A nanobody against the regulatory protein TetR from Frankiaceae

The nanobody covered a mostly helical surface of TetR, where a hydrophobic patch rich in leucine and alanine lay beside acidic side chains and a proline-rich loop. The structures were computed, and each effect on binding was a judgement drawn from a model's assessment of the interface, with nothing measured.

Target sequence: MAMTTLDAATHRAGAGREKVVAAALDLFAERGVSATSLQMIADRLGVTKAAVYYHFKAKRDIVLAVVRPALAELGSVVEDAERERSQAVRTEQLLVGLVDLLIRNRRLYAILEGDLAVAQILATDPLLAPLGERLVDALVGPDPDPGQIVAANLFLAGLKSVGAGGAADIPDAELRGYILDCAHRLLRRRRQPTGRSGPS

Starting nanobody: EVQLVESGGGLVQPGGSLRLSCAASGFTISDFRMSWVRQAPGKGLEWIGRISRKGHTRYNPSLQSLVTISRDNSKNTLYLQMNSLRAEDTATYYCARGGGWWVGGMGYWGQGTTVTVSS

Here is the predicted structure of the unmutated complex.
Amino acid sequence: MAMTTLDAATHRAGAGREKVVAAALDLFAERGVSATSLQMIADRLGVTKAAVYYHFKAKRDIVLAVVRPALAELGSVVEDAERERSQAVRTEQLLVGLVDLLIRNRRLYAILEGDLAVAQILATDPLLAPLGERLVDALVGPDPDPGQIVAANLFLAGLKSVGAGGAADIPDAELRGYILDCAHRLLRRRRQPTGRSGPS
Amino acid sequence: EVQLVESGGGLVQPGGSLRLSCAASGFTISDFRMSWVRQAPGKGLEWIGRISRKGHTRYNPSLQSLVTISRDNSKNTLYLQMNSLRAEDTATYYCARGGGWWVGGMGYWGQGTTVTVSS
Repeated sequence: MAMTTLDAATHRAGAGREKVVAAALDLFAERGVSATSLQMIADRLGVTKAAVYYHFKAKRDIVLAVVRPALAELGSVVEDAERERSQAVRTEQLLVGLVDLLIRNRRLYAILEGDLAVAQILATDPLLAPLGERLVDALVGPDPDPGQIVAANLFLAGLKSVGAGGAADIPDAELRGYILDCAHRLLRRRRQPTGRSGPS
Repeated sequence: EVQLVESGGGLVQPGGSLRLSCAASGFTISDFRMSWVRQAPGKGLEWIGRISRKGHTRYNPSLQSLVTISRDNSKNTLYLQMNSLRAEDTATYYCARGGGWWVGGMGYWGQGTTVTVSS
């Protein structure tokens, strides 16, 4: 009965929203967004599907709530990098920030990799899609050459793969160092003639 | 919903000029890198140029003297001015928005507008 179901959901509204997000995060990380249903989230929590629906009108809204904290951290990382006047400093600060964010949010990166619904949300959401453009500008500048384009895209793709568990048995501190070393090799700008001696 | 609609194509004589428009909806064009690309009949895609979020343009060096990209943020519209058109400029012209999360990507495309240059 819809009225009874709504009344039960109302009694739990204040405490239940964060529990729904937490259960959804667990299920999304385990099974992917596409394979997760509102019923599965309700079952995990021991509540009715109507209780879940009371907090979130659609699965898209749950996905946004799950990713929002990490995206807020990402926004801060991008903002900090944007304050730097030198492109080289912006790139380095963004690289460090992205890797640190990955380490803190490894489960969330697993959700992002390979899920078409998440990719669509990130590409079309009026707040999130512009953040992606800002991130790219901070990483390589507004006018990257073709080599920088390829290197940055390889790095971004690789970062998502590593975050999704491609290096699950490597301790965080070592992983951080390996990723940064690879990033520097991929994103190193063309050498200045005066800064490097030829073969001797 | 992200949409791009090109217009302004048509038949033009060699030596002529043409301005193409790309009306954008579902996003603010100044938040994204915007590009123009063309495809001549039987050929692959050819990048024409782009305008950055801050308004800086970059062009294909082989086309640089013939084209100008601009935008009108109040109309959410991107433009391509083409001058001194030749038969080789006959193509379908597309505008594209960056993908938002990939360097240099062109994630969303319009339907294109056809330009035919012939005497």

Residues were numbered sequentially along each chain, without an antibody scheme. Initially, binder Arg33 in CDR1 and Arg50, Arg53 and Arg58 in CDR2 met the target's acidic residues, while CDR3 laid Trp101, Trp102 and Val103 against the hydrophobic patch. Each round began from the best design so far, the baseline, and was compared with it.

1. R53K in CDR2 left predicted affinity much lower. Binder Arg53 had rested against target Arg134 and formed a salt bridge with Asp137, whereas the variant could not be placed reliably. Lysine kept the charge, so the reach and broad hydrogen-bonding group of arginine probably mattered. The swap was dropped.

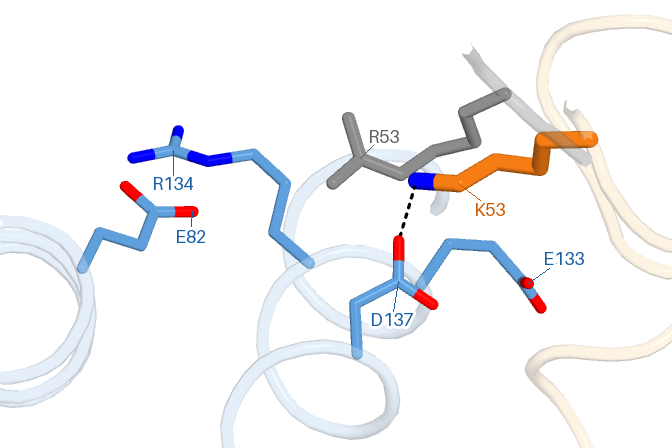
R53K beside target Glu133, Arg134 and Asp137, with the old side chain gray, the new one orange and target residues blue. In every panel, a dashed line is a polar contact in that particular model; the text follows the consensus of the predictions, so the two can differ.

2. With F32I/R33H in CDR1, predicted affinity fell far below the baseline, which was retained. Binder Phe32 had covered target Ala129, Pro130 and Glu133, and binder Arg33 had paired with that glutamate. No dependable pose emerged. Losing the flat ring, the positive charge or both could have been responsible.

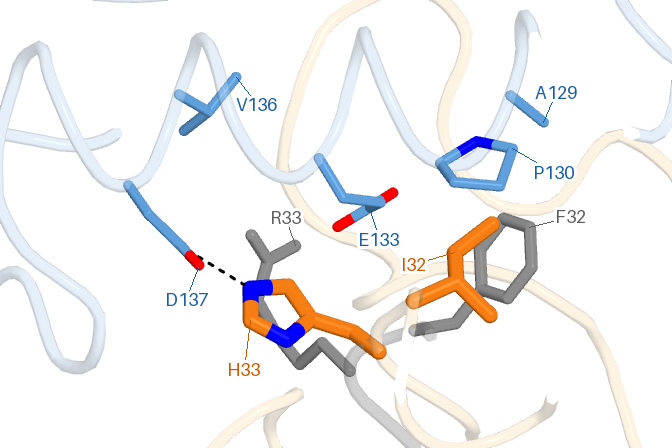
F32I/R33H near target Ala129, Pro130, Glu133 and Asp137.

3. The CDR3 swaps G100T/W102L gave lower predicted affinity and were discarded. The backbone of binder Gly100 had hydrogen-bonded to target Glu133, while binder Trp102 had lain against target Asn153, Leu156, Ala157 and Lys160. Threonine may have restricted the loop, or leucine fitted less well, but the variant's placement was too uncertain to tell.

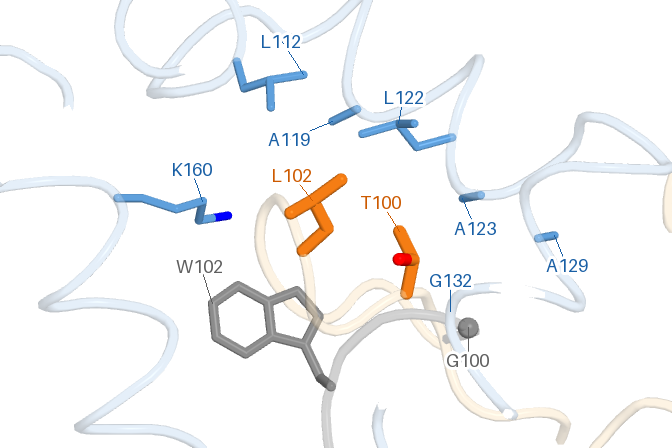
G100T/W102L laid onto the earlier pose, near target Leu122, Ala123, Ala129 and Lys160.

4. G98S in CDR3 brought higher predicted affinity and became the baseline. Where glycine had only grazed target Glu133, serine formed a hydrogen bond, a plausible benefit of offering a hydroxyl to a carboxylate. The pose also shifted: binder Arg33 and Arg53 settled against Glu133, and binder His56 against target Asp143. Binder Gly100 lost its bonds to Glu133, so the gain may have reflected the whole rearrangement.

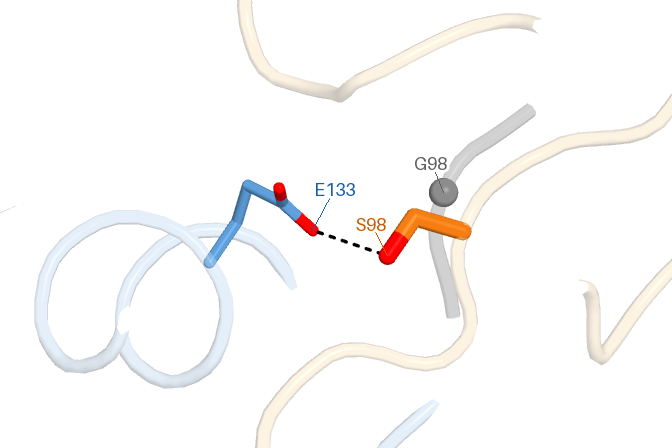
G98S beside target Glu133.

5. F32H/R53K, spanning CDR1 and CDR2, lowered predicted affinity sharply and was set aside. It put a more polar ring where binder Phe32 had met target Ala129 and Pro130, and replaced the arginine paired with target Asp137. The complex had no trustworthy pose. Given round 1, the lysine might have sufficed, leaving the histidine's effect unknown.

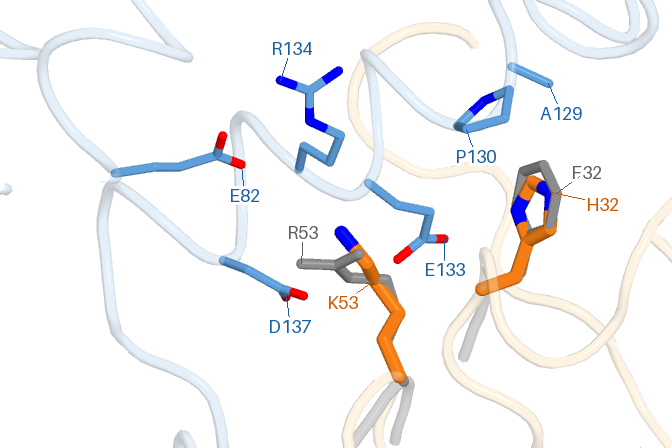
F32H/R53K with target Ala129, Pro130, Glu133, Arg134 and Asp137.

6. After S52N/V103A, in CDR2 and CDR3, predicted affinity was higher, and both swaps were carried forward. Binder Ser52 had scarcely reached the target loop, but asparagine hydrogen-bonded to its Asp143 and to the backbone of Pro142. Binder Val103, by then against target Ala119 and Ala123, gave up most of that contact as alanine, while neighbouring Trp102 gained contact with target Ala129. Either the new bonds or the extra room in CDR3 could have helped.

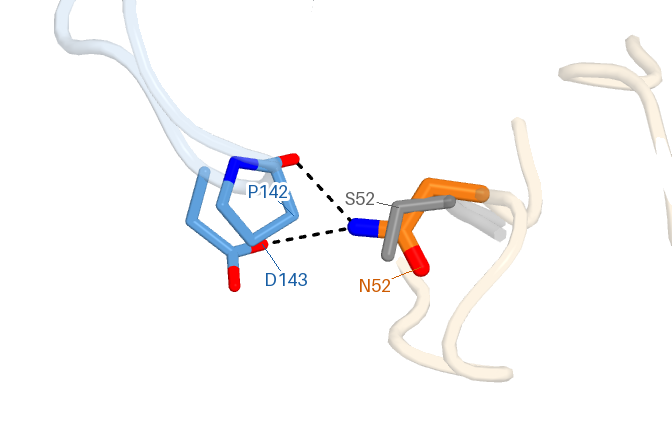
S52N beside target Pro142 and Asp143.

7. The CDR1 pair G26E/F32R had far lower predicted affinity and was not kept. Binder Gly26 had made no consistent target contact, whereas Phe32 had covered target Ala129 and Pro130. The variant found no reliable placement. A charged arginine probably suited that nonpolar spot poorly, although replacing glycine could also have disturbed the loop.

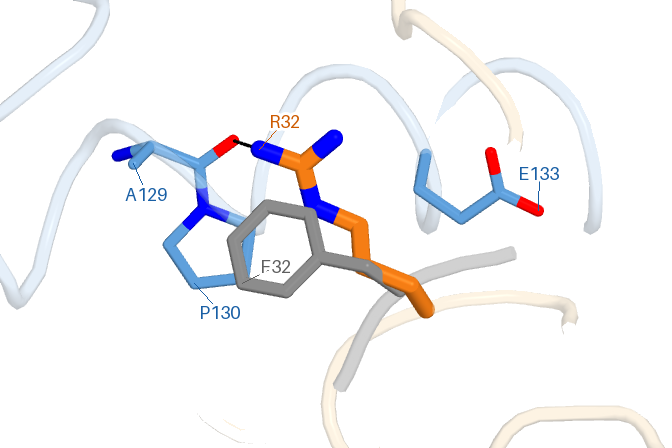
F32R near target Ala129, Pro130 and Glu133.

8. G107A/Y108F, at the end of CDR3, raised predicted affinity and joined the baseline. Phenylalanine kept the tyrosine's contacts with target Ala123 and Thr124 and added Gln120, suggesting that the hydroxyl was dispensable. Binder Ala107 made no steady target contact but may have shaped the loop, in which Trp101 gained a backbone hydrogen bond with target Gly132. Neither swap was tested alone.

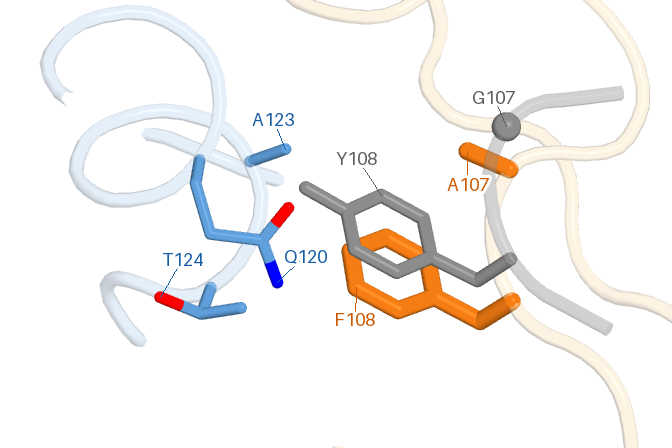
G107A/Y108F with target Gln120, Ala123 and Thr124.

9. For F32H/W101D, in CDR1 and CDR3, predicted affinity was much lower, and the baseline stood. Binder Trp101 had touched target Leu74, Tyr109, Gly132, Leu135, Leu156 and Lys160. Aspartate kept the backbone bonds and added a salt bridge to Lys160, but lost Leu74, Tyr109 and Leu156. Binder His32 lost target Pro130, and binder Arg33 its bridge to target Asp137. The new charge pair apparently could not offset these losses.

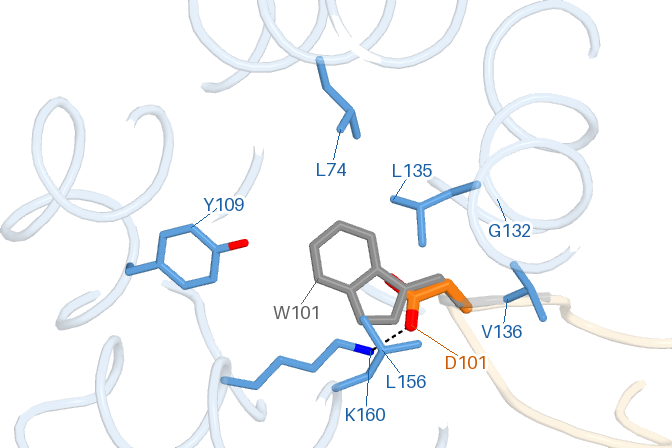
W101D among target Leu74, Tyr109, Leu135, Leu156 and Lys160.

10. R58K/W102Q, in CDR2 and CDR3, left predicted affinity about the same and was not adopted. Binder Trp102 had come to lie among target Leu71, Leu74, Leu122 and Leu128, whereas glutamine merely brushed Val136, Asn153 and Leu156. Lysine lost the hydrogen bond from binder Arg58 to the backbone of target Pro144. New bonds from binder Gly100 to target Glu133, and from binder Trp101 to the backbone of target Leu122, may have compensated.

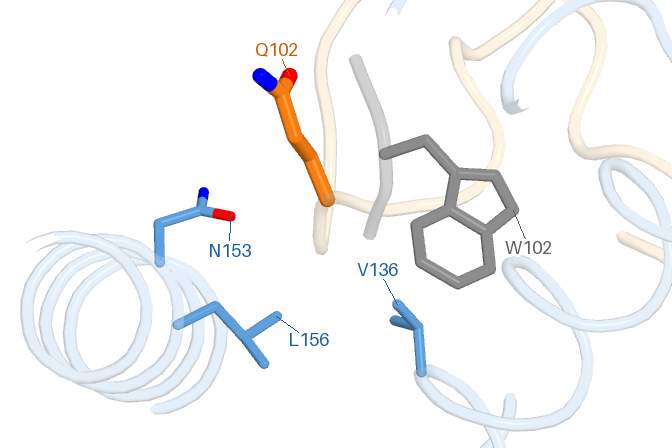
W102Q near target Val136, Asn153 and Leu156, with the old binder laid onto the new pose.

11. A large drop in predicted affinity came with R53D/F108G, in CDR2 and CDR3, and both swaps were abandoned. Aspartate put a negative charge where binder Arg53 had paired with target Asp137, and glycine removed the ring covering target Gln120, Ala123 and Thr124. Repulsion and lost packing were both plausible causes, though the pose was unresolved.

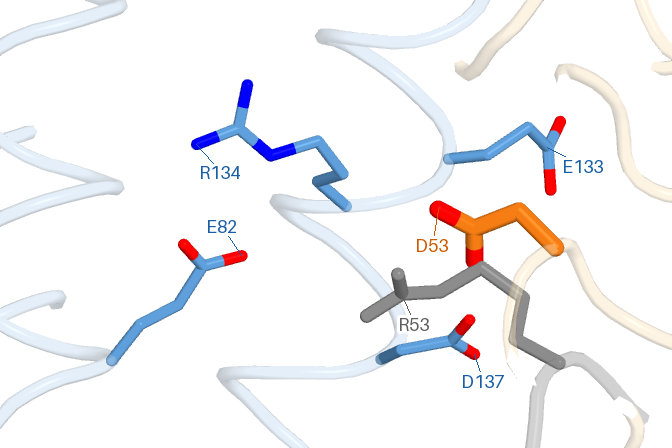
R53D near target Glu82, Glu133, Arg134 and Asp137.

12. N52M in CDR2 made little difference to predicted affinity, so asparagine stayed. Methionine exchanged the hydrogen bonds to target Pro142 and Asp143 for contact with Pro144. Binder Arg50 gained a bond to that proline's backbone, while binder Arg33 lost its salt bridges. The asparagine's bonds thus seemed replaceable, a reason for caution in crediting them for round 6.

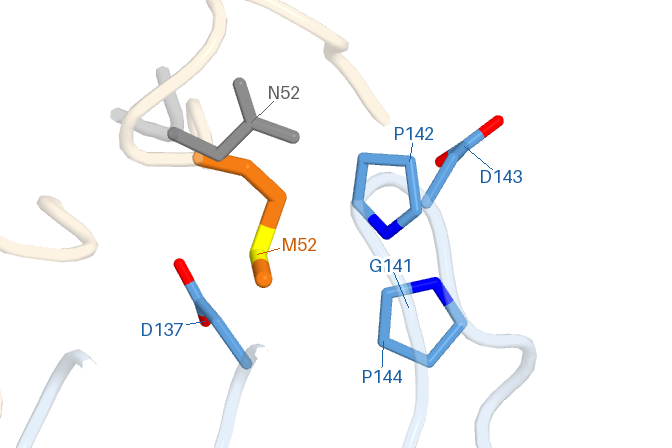
N52M beside target Pro142, Asp143 and Pro144.

13. With F32H/R50W, in CDR1 and CDR2, predicted affinity was lower, and neither swap was kept. Histidine again lost contact with target Pro130. Tryptophan gave up the salt bridge from binder Arg50 to target Asp143 and only skimmed Ile149. Binder Arg58 took over a bridge to Asp143, but this apparently did not make up for the combined changes.

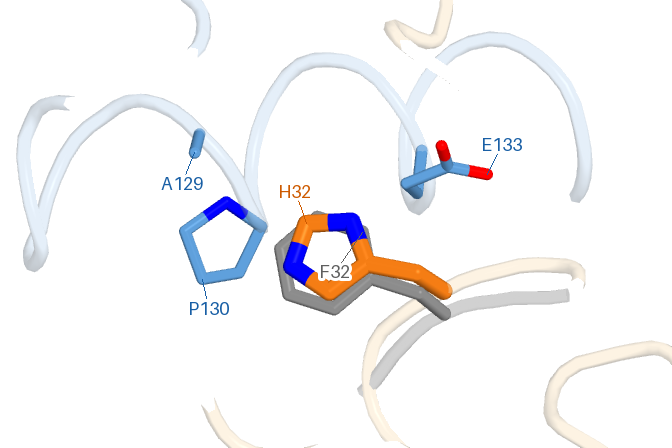
F32H beside target Ala129, Pro130 and Glu133.

14. F32P/R50F, at the same positions, sent predicted affinity far lower and was also dropped. The ring over target Pro130 and an arginine partner of target Asp143 were both removed, and no credible pose remained. Proline may additionally have distorted the CDR1 backbone.

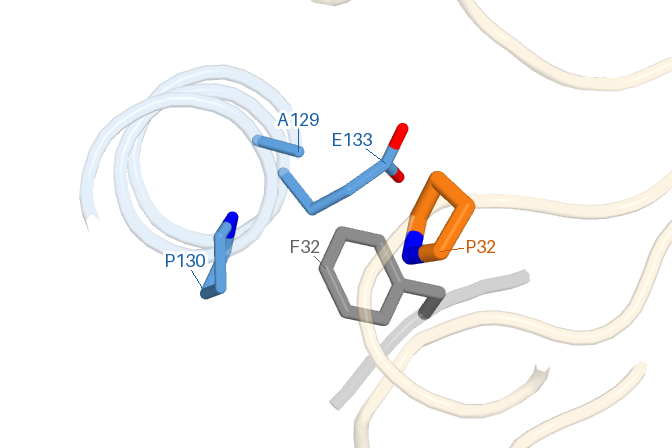
F32P near target Ala129, Pro130 and Glu133.

15. R33I/A103G, in CDR1 and CDR3, yielded much lower predicted affinity, leaving the baseline in place. Binder Arg33 had bridged target Glu133 and Asp137, whereas isoleucine hardly reached Glu133. Binder Ala103 had made only glancing contact, so the lost charge seemed the likelier cause, although glycine could have loosened CDR3.

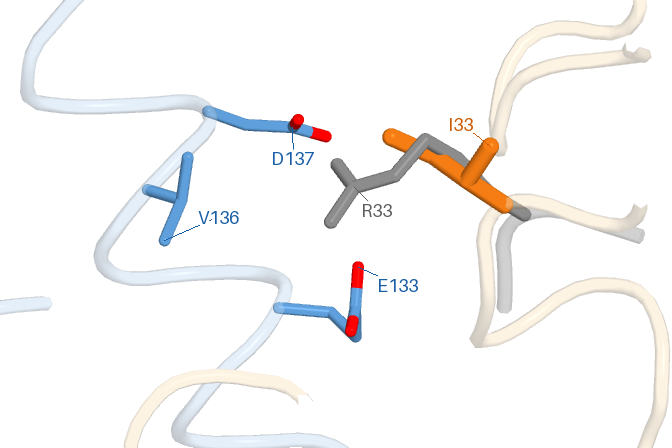
R33I with target Glu133, Val136 and Asp137.

16. H56R/W102F, in CDR2 and CDR3, lowered predicted affinity and was discarded. Arginine replaced the histidine's hydrogen bond to target Asp143 with a salt bridge, while binder Asn52 lost its bond there. Phenylalanine stayed in the hydrophobic patch but lost target Leu74 and Leu128, including the hydrogen bond to the latter's backbone. Since glutamine had been tolerated in round 10, losing tryptophan did not by itself explain the result.

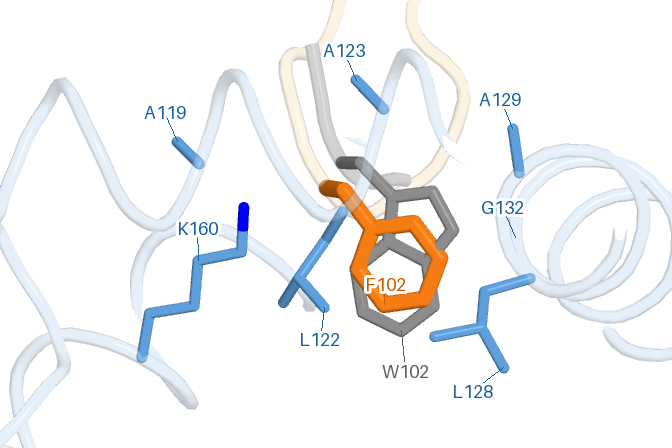
W102F among target Leu122, Ala123, Leu128, Ala129 and Gly132.

17. Under R33P in CDR1, predicted affinity was lower, and arginine was retained. Proline still touched target Glu133 but lost the backbone hydrogen bond to it and the salt bridges with Glu133 and Asp137. This fitted its lack of both an amide hydrogen and a charge, and supported a role for the arginine itself.

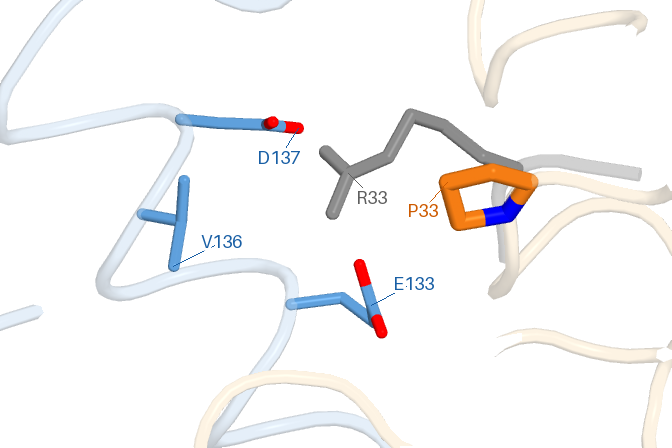
R33P beside target Glu133, Val136 and Asp137.

The best design was the baseline reached in round 8, carrying S52N/G98S/V103A/G107A/Y108F. Its predicted affinity was much higher than that of the starting nanobody, and its interface was modelled with moderate confidence.

Final nanobody: EVQLVESGGGLVQPGGSLRLSCAASGFTISDFRMSWVRQAPGKGLEWIGRINRKGHTRYNPSLQSLVTISRDNSKNTLYLQMNSLRAEDTATYYCARSGGWWAGGMAFWGQGTTVTVSS

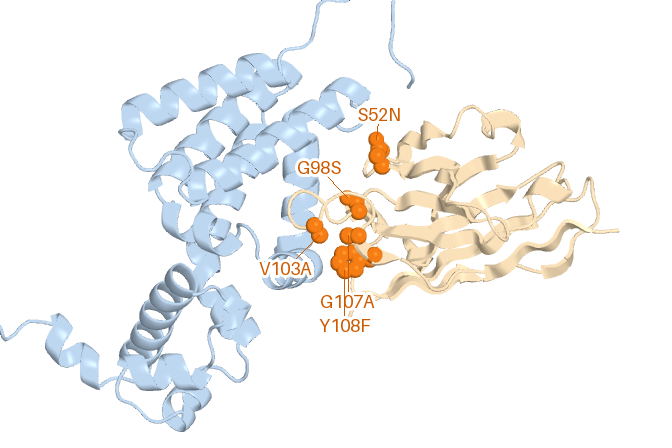
The final complex, with the target pale blue, the binder pale orange and side chains that differ from the start as orange spheres.

Against the target's Glu133 and Asp137, the predictions favored arginine at binder positions 33 and 53, with even lysine a poor substitute at 53, and a small hydrogen-bonding serine at 98. Facing the target's Asp143 loop, they favored keeping binder Arg50 and His56, while position 52 accepted asparagine or methionine. On the less polar helical surface they favored binder Phe32, Trp101 and Phe108, with alanine at 103 and 107. Binder Trp102 made broad contact but appeared replaceable in one combination. Only positions 33, 52, 53 and 98 were changed alone, so the other preferences were less certain. The predictions argued against removing the arginines at 33, 50 and 53, putting acidic residues at 53 or 101, or giving up the aromatic side chains at 32, 101 and 108, even when a new salt bridge came in exchange.